A binder for this site on a DUF4440 domain-containing protein from Bacteroidota faces a mixed surface. Along a helix and its neighboring strands, leucines and valines lie among charged and polar side chains, so covering the greasy patches risks burying groups that need hydrogen bonds. All structures and binding effects here were predicted from computer-modelled interfaces, not measured.

Target sequence: MNKFLATPLTALVFGLARQLAVAQQPDTLKDRQALALLVTNYENAWNRHDAQGLAAQYHPDATWVNWFGAYSKGRPDIQAHYATVHGTYFKTSHYYTRSVEDLTFVKPDVAIMHVRTGLSGDTRYPNQTFEFRRTLVLTKRNGTWGILAGQNAKLNDGIK

The starting 71-residue minibinder, and first lead: DPEADAVAQTYFNFVRSSPGMRDAPADELEPGLRRLIARVQKYPPFRQTDEEVAAVRAGAERLIERARRAE

Backbone model:
Amino acid sequence: MNKFLATPLTALVFGLARQLAVAQQPDTLKDRQALALLVTNYENAWNRHDAQGLAAQYHPDATWVNWFGAYSKGRPDIQAHYATVHGTYFKTSHYYTRSVEDLTFVKPDVAIMHVRTGLSGDTRYPNQTFEFRRTLVLTKRNGTWGILAGQNAKLNDGIK
Amino acid sequence: DPEADAVAQTYFNFVRSSPGMRDAPADELEPGLRRLIARVQKYPPFRQTDEEVAAVRAGAERLIERARRAE
Repeated sequence: MNKFLATPLTALVFGLARQLAVAQQPDTLKDRQALALLVTNYENAWNRHDAQGLAAQYHPDATWVNWFGAYSKGRPDIQAHYATVHGTYFKTSHYYTRSVEDLTFVKPDVAIMHVRTGLSGDTRYPNQTFEFRRTLVLTKRNGTWGILAGQNAKLNDGIK
Repeated sequence: DPEADAVAQTYFNFVRSSPGMRDAPADELEPGLRRLIARVQKYPPFRQTDEEVAAVRAGAERLIERARRAE
């Protein structure tokens, strides 16, 4: 009598193929909400002049280009730059989010976002308000969204 | 609604982790939580449907009630 049961290798390969072929979901409520909190945290941390709180929005290996073209590499460098400027000419600055122009999930764990922001109270330019467009490349790692790379572009007056 | 409950919990934790709010009583957390839910709706990419907002608000109310009872 046959008493041998074969464990088919095809069942293992089929399981892996099914896992790899799982359709990508669109953005989720949770992911959109996490990115909303990222925008909220950035604004709140700026207005507290909290360099650590600002840097916490970035991944450890993130890069950033500010509106002067200064290039920061890594969260410690980003934090040191925020500490310098918030200890000097941004010490009493006010930052606001004007709008979030778009949010695109290029992959379930990779998003691009454009945020319109404004700044007043830069002591080098008293009585001026500046407006910007931030381009953000964001990734989700271990369930946590953060900025991987981005740039802040200063806008001319009257340009959206 | 497990997704809405997860969102509500995340908003509650966000408000409680704000400066000065870690030990705040529920009555001090509740206005901040309502403002956060509304603030997320301000920008179209984050805007939720009316059903999603209602579900998240209901979850948030349950979390506030639970916090009140723990006081």

## Candidate 1: F46W and E52I

The binder's loop residue F46 nestled among target L35, A36, V39, V100, L103 and M113, while E52, on helix 3, grazed target L29. F46W with E52I versus the current lead: a large predicted binding advantage to the lead. No reliable pose emerged. Tryptophan may have overfilled the pocket, though neither replacement was tested alone.

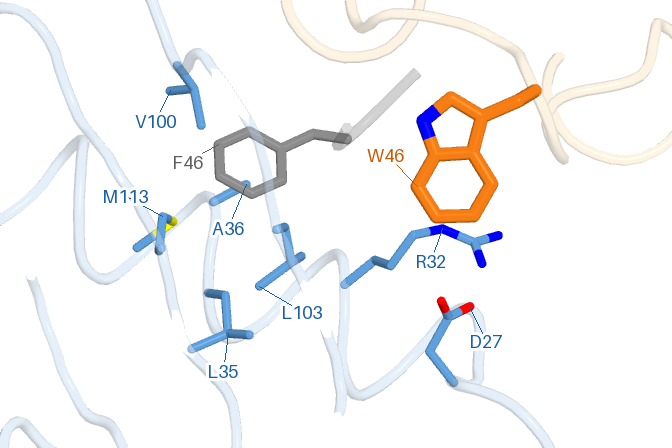
F46W laid onto the lead's pose, with the old side chain gray, the new one orange, and target residues including L35, V100 and M113 blue. Only one of the repeated predictions is pictured each time, with dashes for its possible hydrogen bonds; the discussion ignores those that don't recur across predictions.

## Candidate 2: L36F and Y43F

Binder L36, on helix 2, touched target L37. The loop's Y43 lay against target T97, S99 and V100 and hydrogen-bonded to the T97 backbone. Following both replacements, the binder was predicted to bind more weakly. F36 also reached target T40, and F43 kept its packing but lost the hydrogen bond, a plausible cost of removing the hydroxyl.

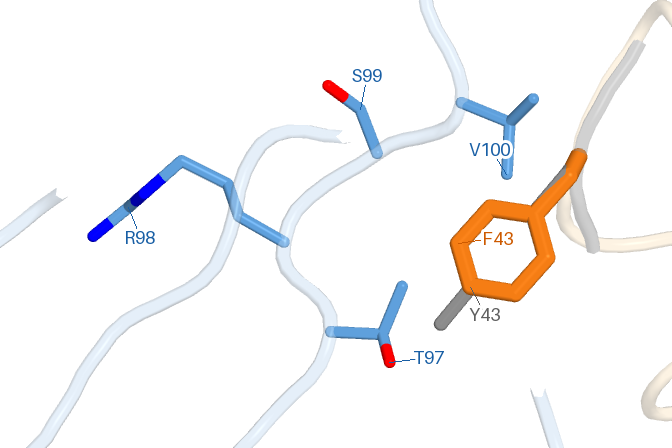
Y43F beside target T97, S99 and V100.

## Candidate 3: E3L

On binder helix 1, E3 rested against target L29 and hydrogen-bonded to its backbone. With E3L, the modelled complex seemed far more loosely bound, with no dependable pose. Leucine's side chain cannot accept a hydrogen bond, so a polar anchor was probably lost.

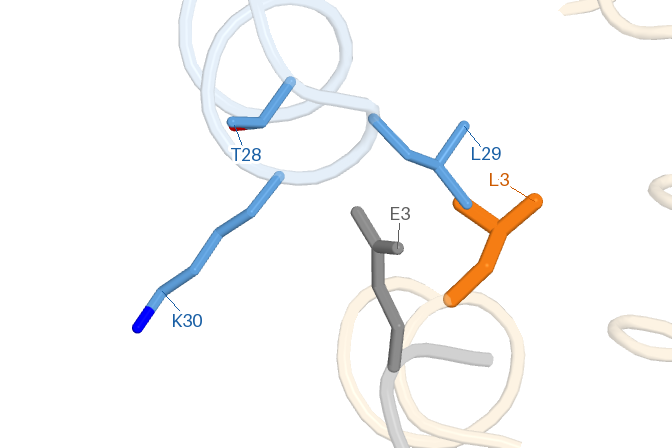
E3L laid onto the lead's pose near target T28, L29 and K30.

## Candidate 4: E52R

Binder E52 made only glancing contact with target L29. E52R versus the current lead: the computed advantage went to the lead, by a wide margin. The variant could not be placed with confidence. So slight a contact hardly explains this, although repulsion from nearby target R32 might.

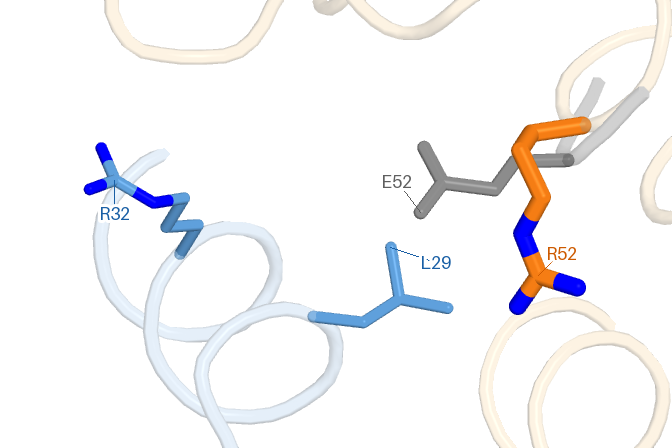
E52R near target L29 and R32.

## Candidate 5: P45Y and F46V

In the binder's loop, P45 covered target V100, D102 and L103, next to the pocket holding F46. Following P45Y and F46V, predicted binding was much weaker, and no clear pose remained. Valine may have underfilled the pocket, or tyrosine may have disturbed the loop.

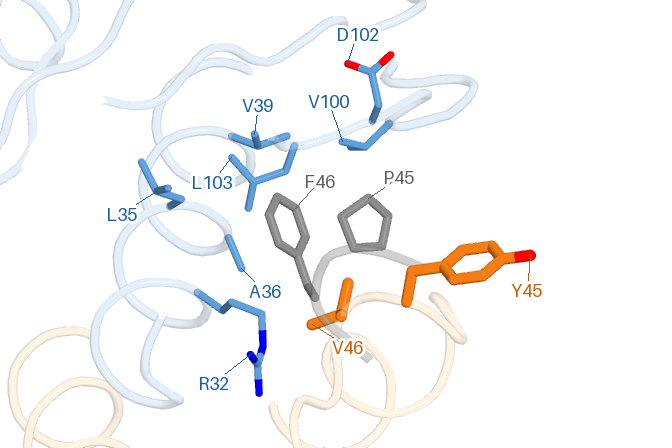
P45Y and F46V laid onto the lead's pose near target A36, V100, D102 and L103.

## Candidate 6: F46D and E52R

Binder F46 occupied the hydrophobic pocket, and E52 skimmed target L29. With F46D and E52R, the computed complex seemed much looser and had no trustworthy pose. Burying aspartate's charge is generally costly, but E52R had already done great harm alone.

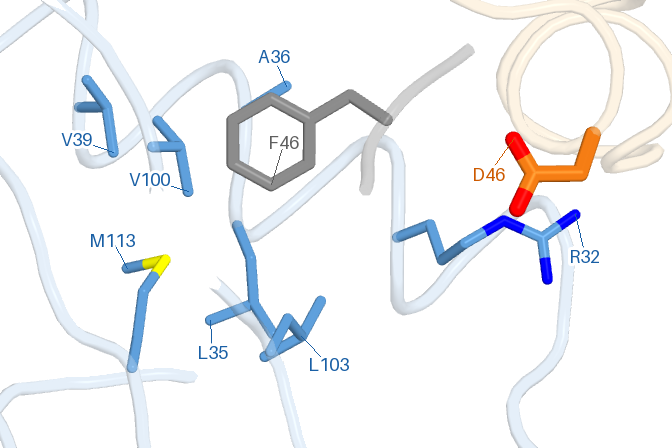
F46D laid onto the lead's pose among target L35, V100, L103 and M113.

## Candidate 7: Q48F

The binder's loop residue Q48 leaned on target L29. Q48F versus the current lead: a large predicted advantage to the variant, which became the lead. F48 contacted both target L29 and R32, and the backbones of binder V7 and R47 gained hydrogen bonds to target Q33 and R32, respectively. The ring probably offered a better surface for leucine and arginine's hydrocarbon stem.

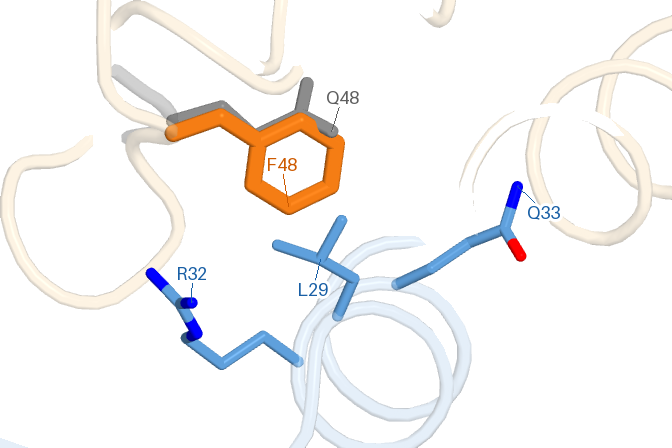
Q48F beside target L29, R32 and Q33.

## Candidate 8: F14Q and F46V

Binder F14, on helix 1, lay across target L37, T40 and N41, while F46 filled its pocket. Following both replacements, the binder was expected to bind far more weakly. Q14 traded its packing for a hydrogen bond to target N41, and V46 reached only target A36. The emptied pocket was a likely cause, though binder Y43 also lost its bond to target T97.

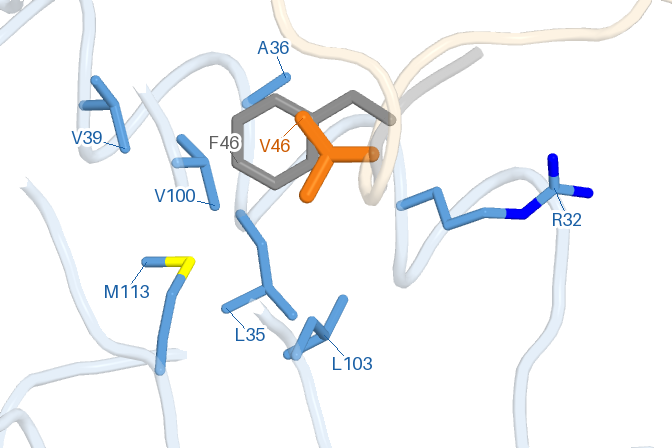
F46V among target L35, A36, V100 and M113.

## Candidate 9: R39L and P45V

On binder helix 2, R39 touched target T40, formed a salt bridge with E43 and hydrogen-bonded to N44. Binder P45 met target V100 and D102. With R39L and P45V, the modelled complex seemed much more loosely bound, with no convincing pose. Leucine cannot make either of arginine's polar interactions, which may explain the drop.

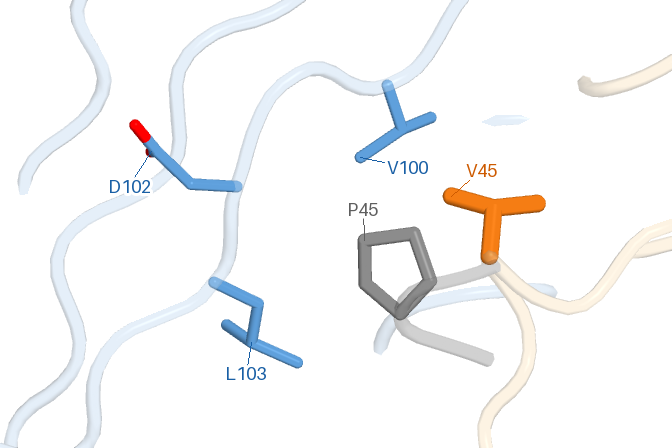
P45V laid onto the lead's pose near target V100, D102 and L103.

## Candidate 10: T10A and Y43F

Binder T10, on helix 1, touched target Q33, and Y43 bonded to the target's T97 backbone. This pair versus the current lead: predicted advantage to the lead. A10 only brushed target L37, and F43 again packed without its hydrogen bond. Two setbacks sharing Y43F suggested a useful hydroxyl, but neither isolated it.

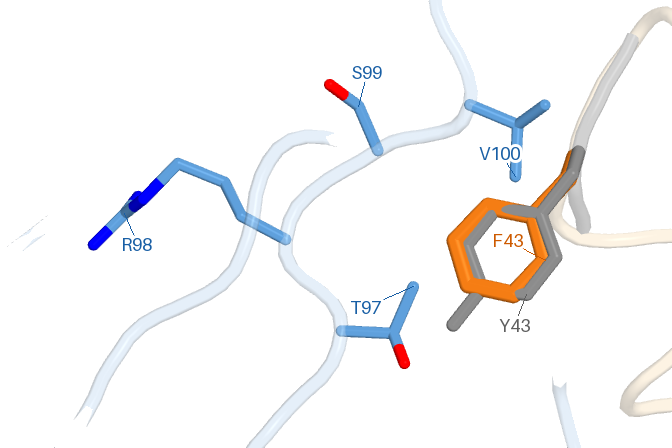
Y43F alongside target T97, R98, S99 and V100.

## Candidate 11: V7A and R39K

Binder V7, on helix 1, sat against target L29, K30 and Q33, while R39 engaged target T40, E43 and N44. Following V7A and R39K, computed binding weakened. A7 retained only a backbone hydrogen bond to target Q33. K39 kept the packing and salt bridge but lost the bond to target N44. Either loss could have mattered.

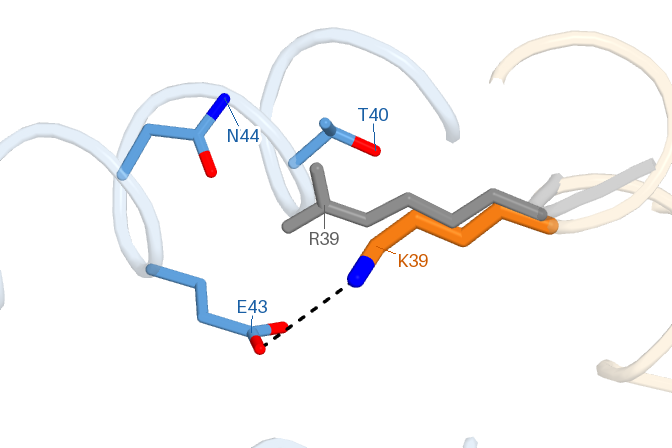
R39K facing target T40, E43 and N44.

## Candidate 12: A6E and F48K

Binder A6, on helix 1, scarcely reached target K30, and F48 covered target L29 and R32. With A6E and F48K, the predicted complex seemed far looser, and its pose was uncertain. A likely problem was exchanging the ring for a positive charge beside target R32, though A6E may have contributed.

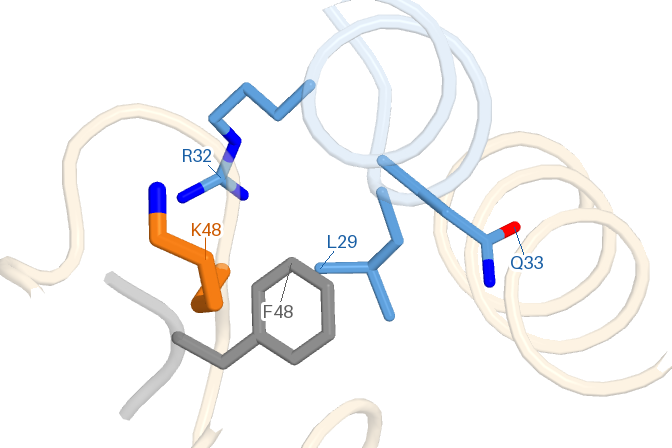
F48K laid onto the lead's pose near target L29, R32 and Q33.

## Candidate 13: Q41F and P45V

Binder Q41, on helix 2, had no consistent target contact, while P45 rested on target V100 and D102. Q41F with P45V versus the current lead: predicted advantage to the variant, and both were kept. F41 reached target L29, and V45 added target L103, so broader hydrophobic coverage probably helped. Valine's presence here also cast suspicion on R39L in candidate 9.

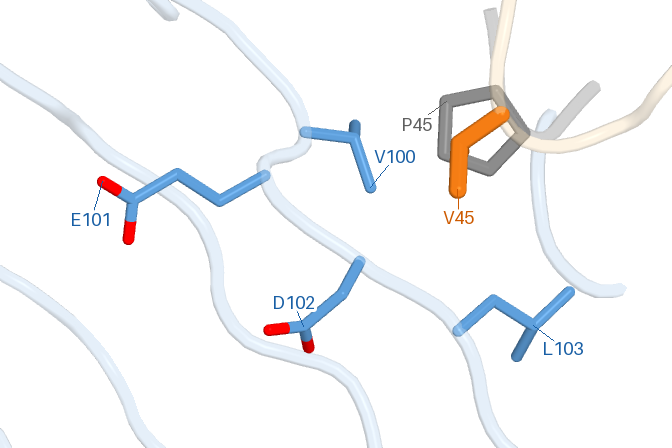
P45V beside target V100, D102 and L103.

## Candidate 14: F14N and R39Q

By now binder F14 only grazed target N41, while R39 still engaged target T40, E43 and N44. Following F14N and R39Q, the binder was predicted to bind more strongly and took the lead. Its N14 lightly touched target L37 and N41, and Q39 kept the contact with target T40 and the bond to N44. The salt bridge was apparently dispensable, but the contacts did not clearly explain the gain.

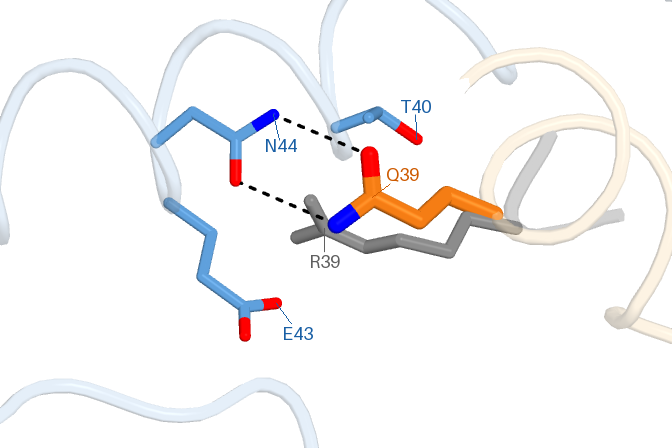
R39Q facing target T40, E43 and N44.

## Candidate 15: Q39N and E52H

Binder Q39 touched target T40 and bonded to N44, while E52 now lay against target L29 and formed a salt bridge with R32. With Q39N and E52H, the modelled complex seemed more loosely bound. N39 lost the hydrogen bond, probably being too short. H52 exchanged the salt bridge for a hydrogen bond to target Q33, perhaps a poor trade.

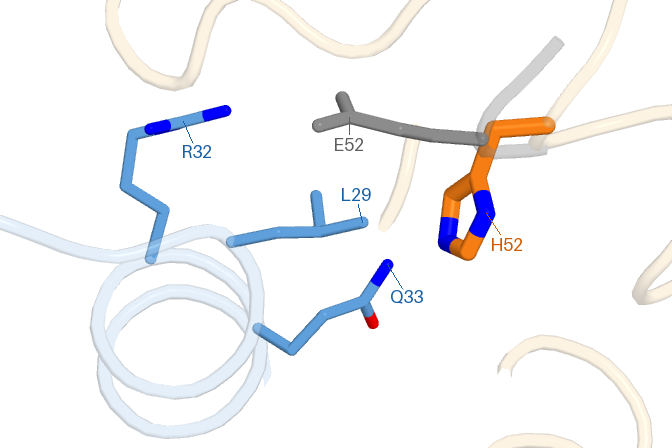
E52H near target L29, R32 and Q33.

## Candidate 16: Y11L and V45T

Binder Y11, on helix 1, contacted target Q33 and L37 and hydrogen-bonded to Q33. Binder V45 touched target V100 and D102. This pair versus the current lead: computed advantage to the variant, which became the lead. L11 kept the contact with target L37, while T45 preserved valine's packing and bonded to the target's V100 backbone. Threonine's hydroxyl on a valine-like shape may have helped, though its share was not isolated.

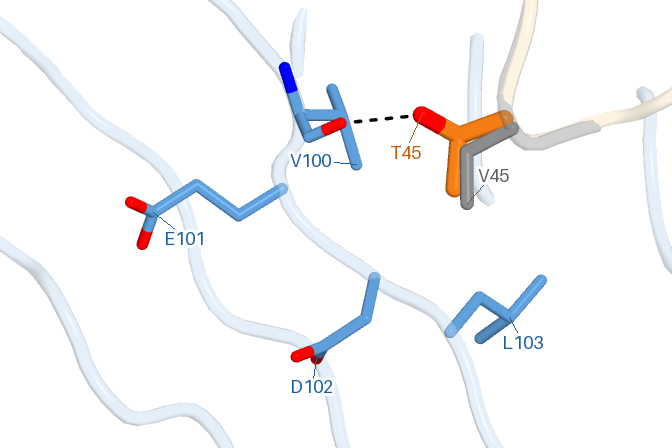
V45T beside target V100, E101 and D102.

## What the target favors

Candidate 16 was the best overall, with predicted binding far stronger than the start's and a confidently modelled interface. It carried Y11L, F14N, R39Q, Q41F, P45T and Q48F.

Final sequence: DPEADAVAQTLFNNVRSSPGMRDAPADELEPGLRRLIAQVFKYPTFRFTDEEVAAVRAGAERLIERARRAE

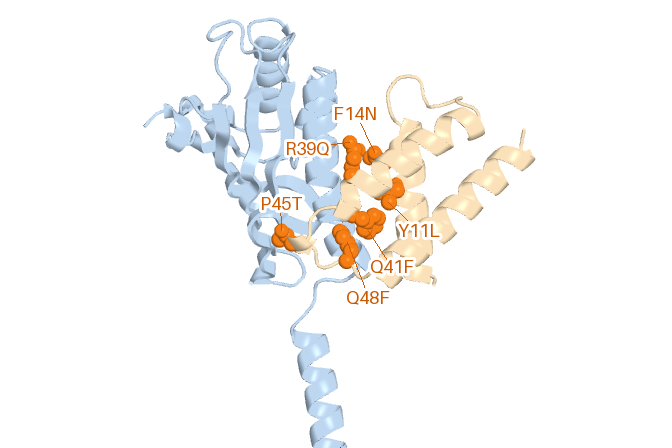
The final complex, with the target pale blue, the binder pale orange and side chains that differ from the start as orange spheres.

The predictions favor two phenylalanines in the binder's loop: F46 in the pocket around target L35, V100, L103 and M113, and F48 over target L29 and R32. Q48F was the only gain traced to a single replacement. Binder V7, L11, L36 and V40 extend the nonpolar cover along the target helix.

Around that core, they favor polar groups that reach specific partners: binder E3 to the backbone of target L29 and K30, Q39 to target N44, T45 to the target's V100 backbone, and E52 to target R32. Binder position 14 can be small and polar, with asparagine ultimately bonding to target N41. Tyrosine seems preferable at binder position 43, although its hydrogen bond was absent from the final model.

The predictions argue most directly against leucine at binder position 3 and arginine at 52. Paired replacements also caution against resizing or charging F46, putting lysine at 48, shrinking V7, or using a side chain at 39 that misses target N44.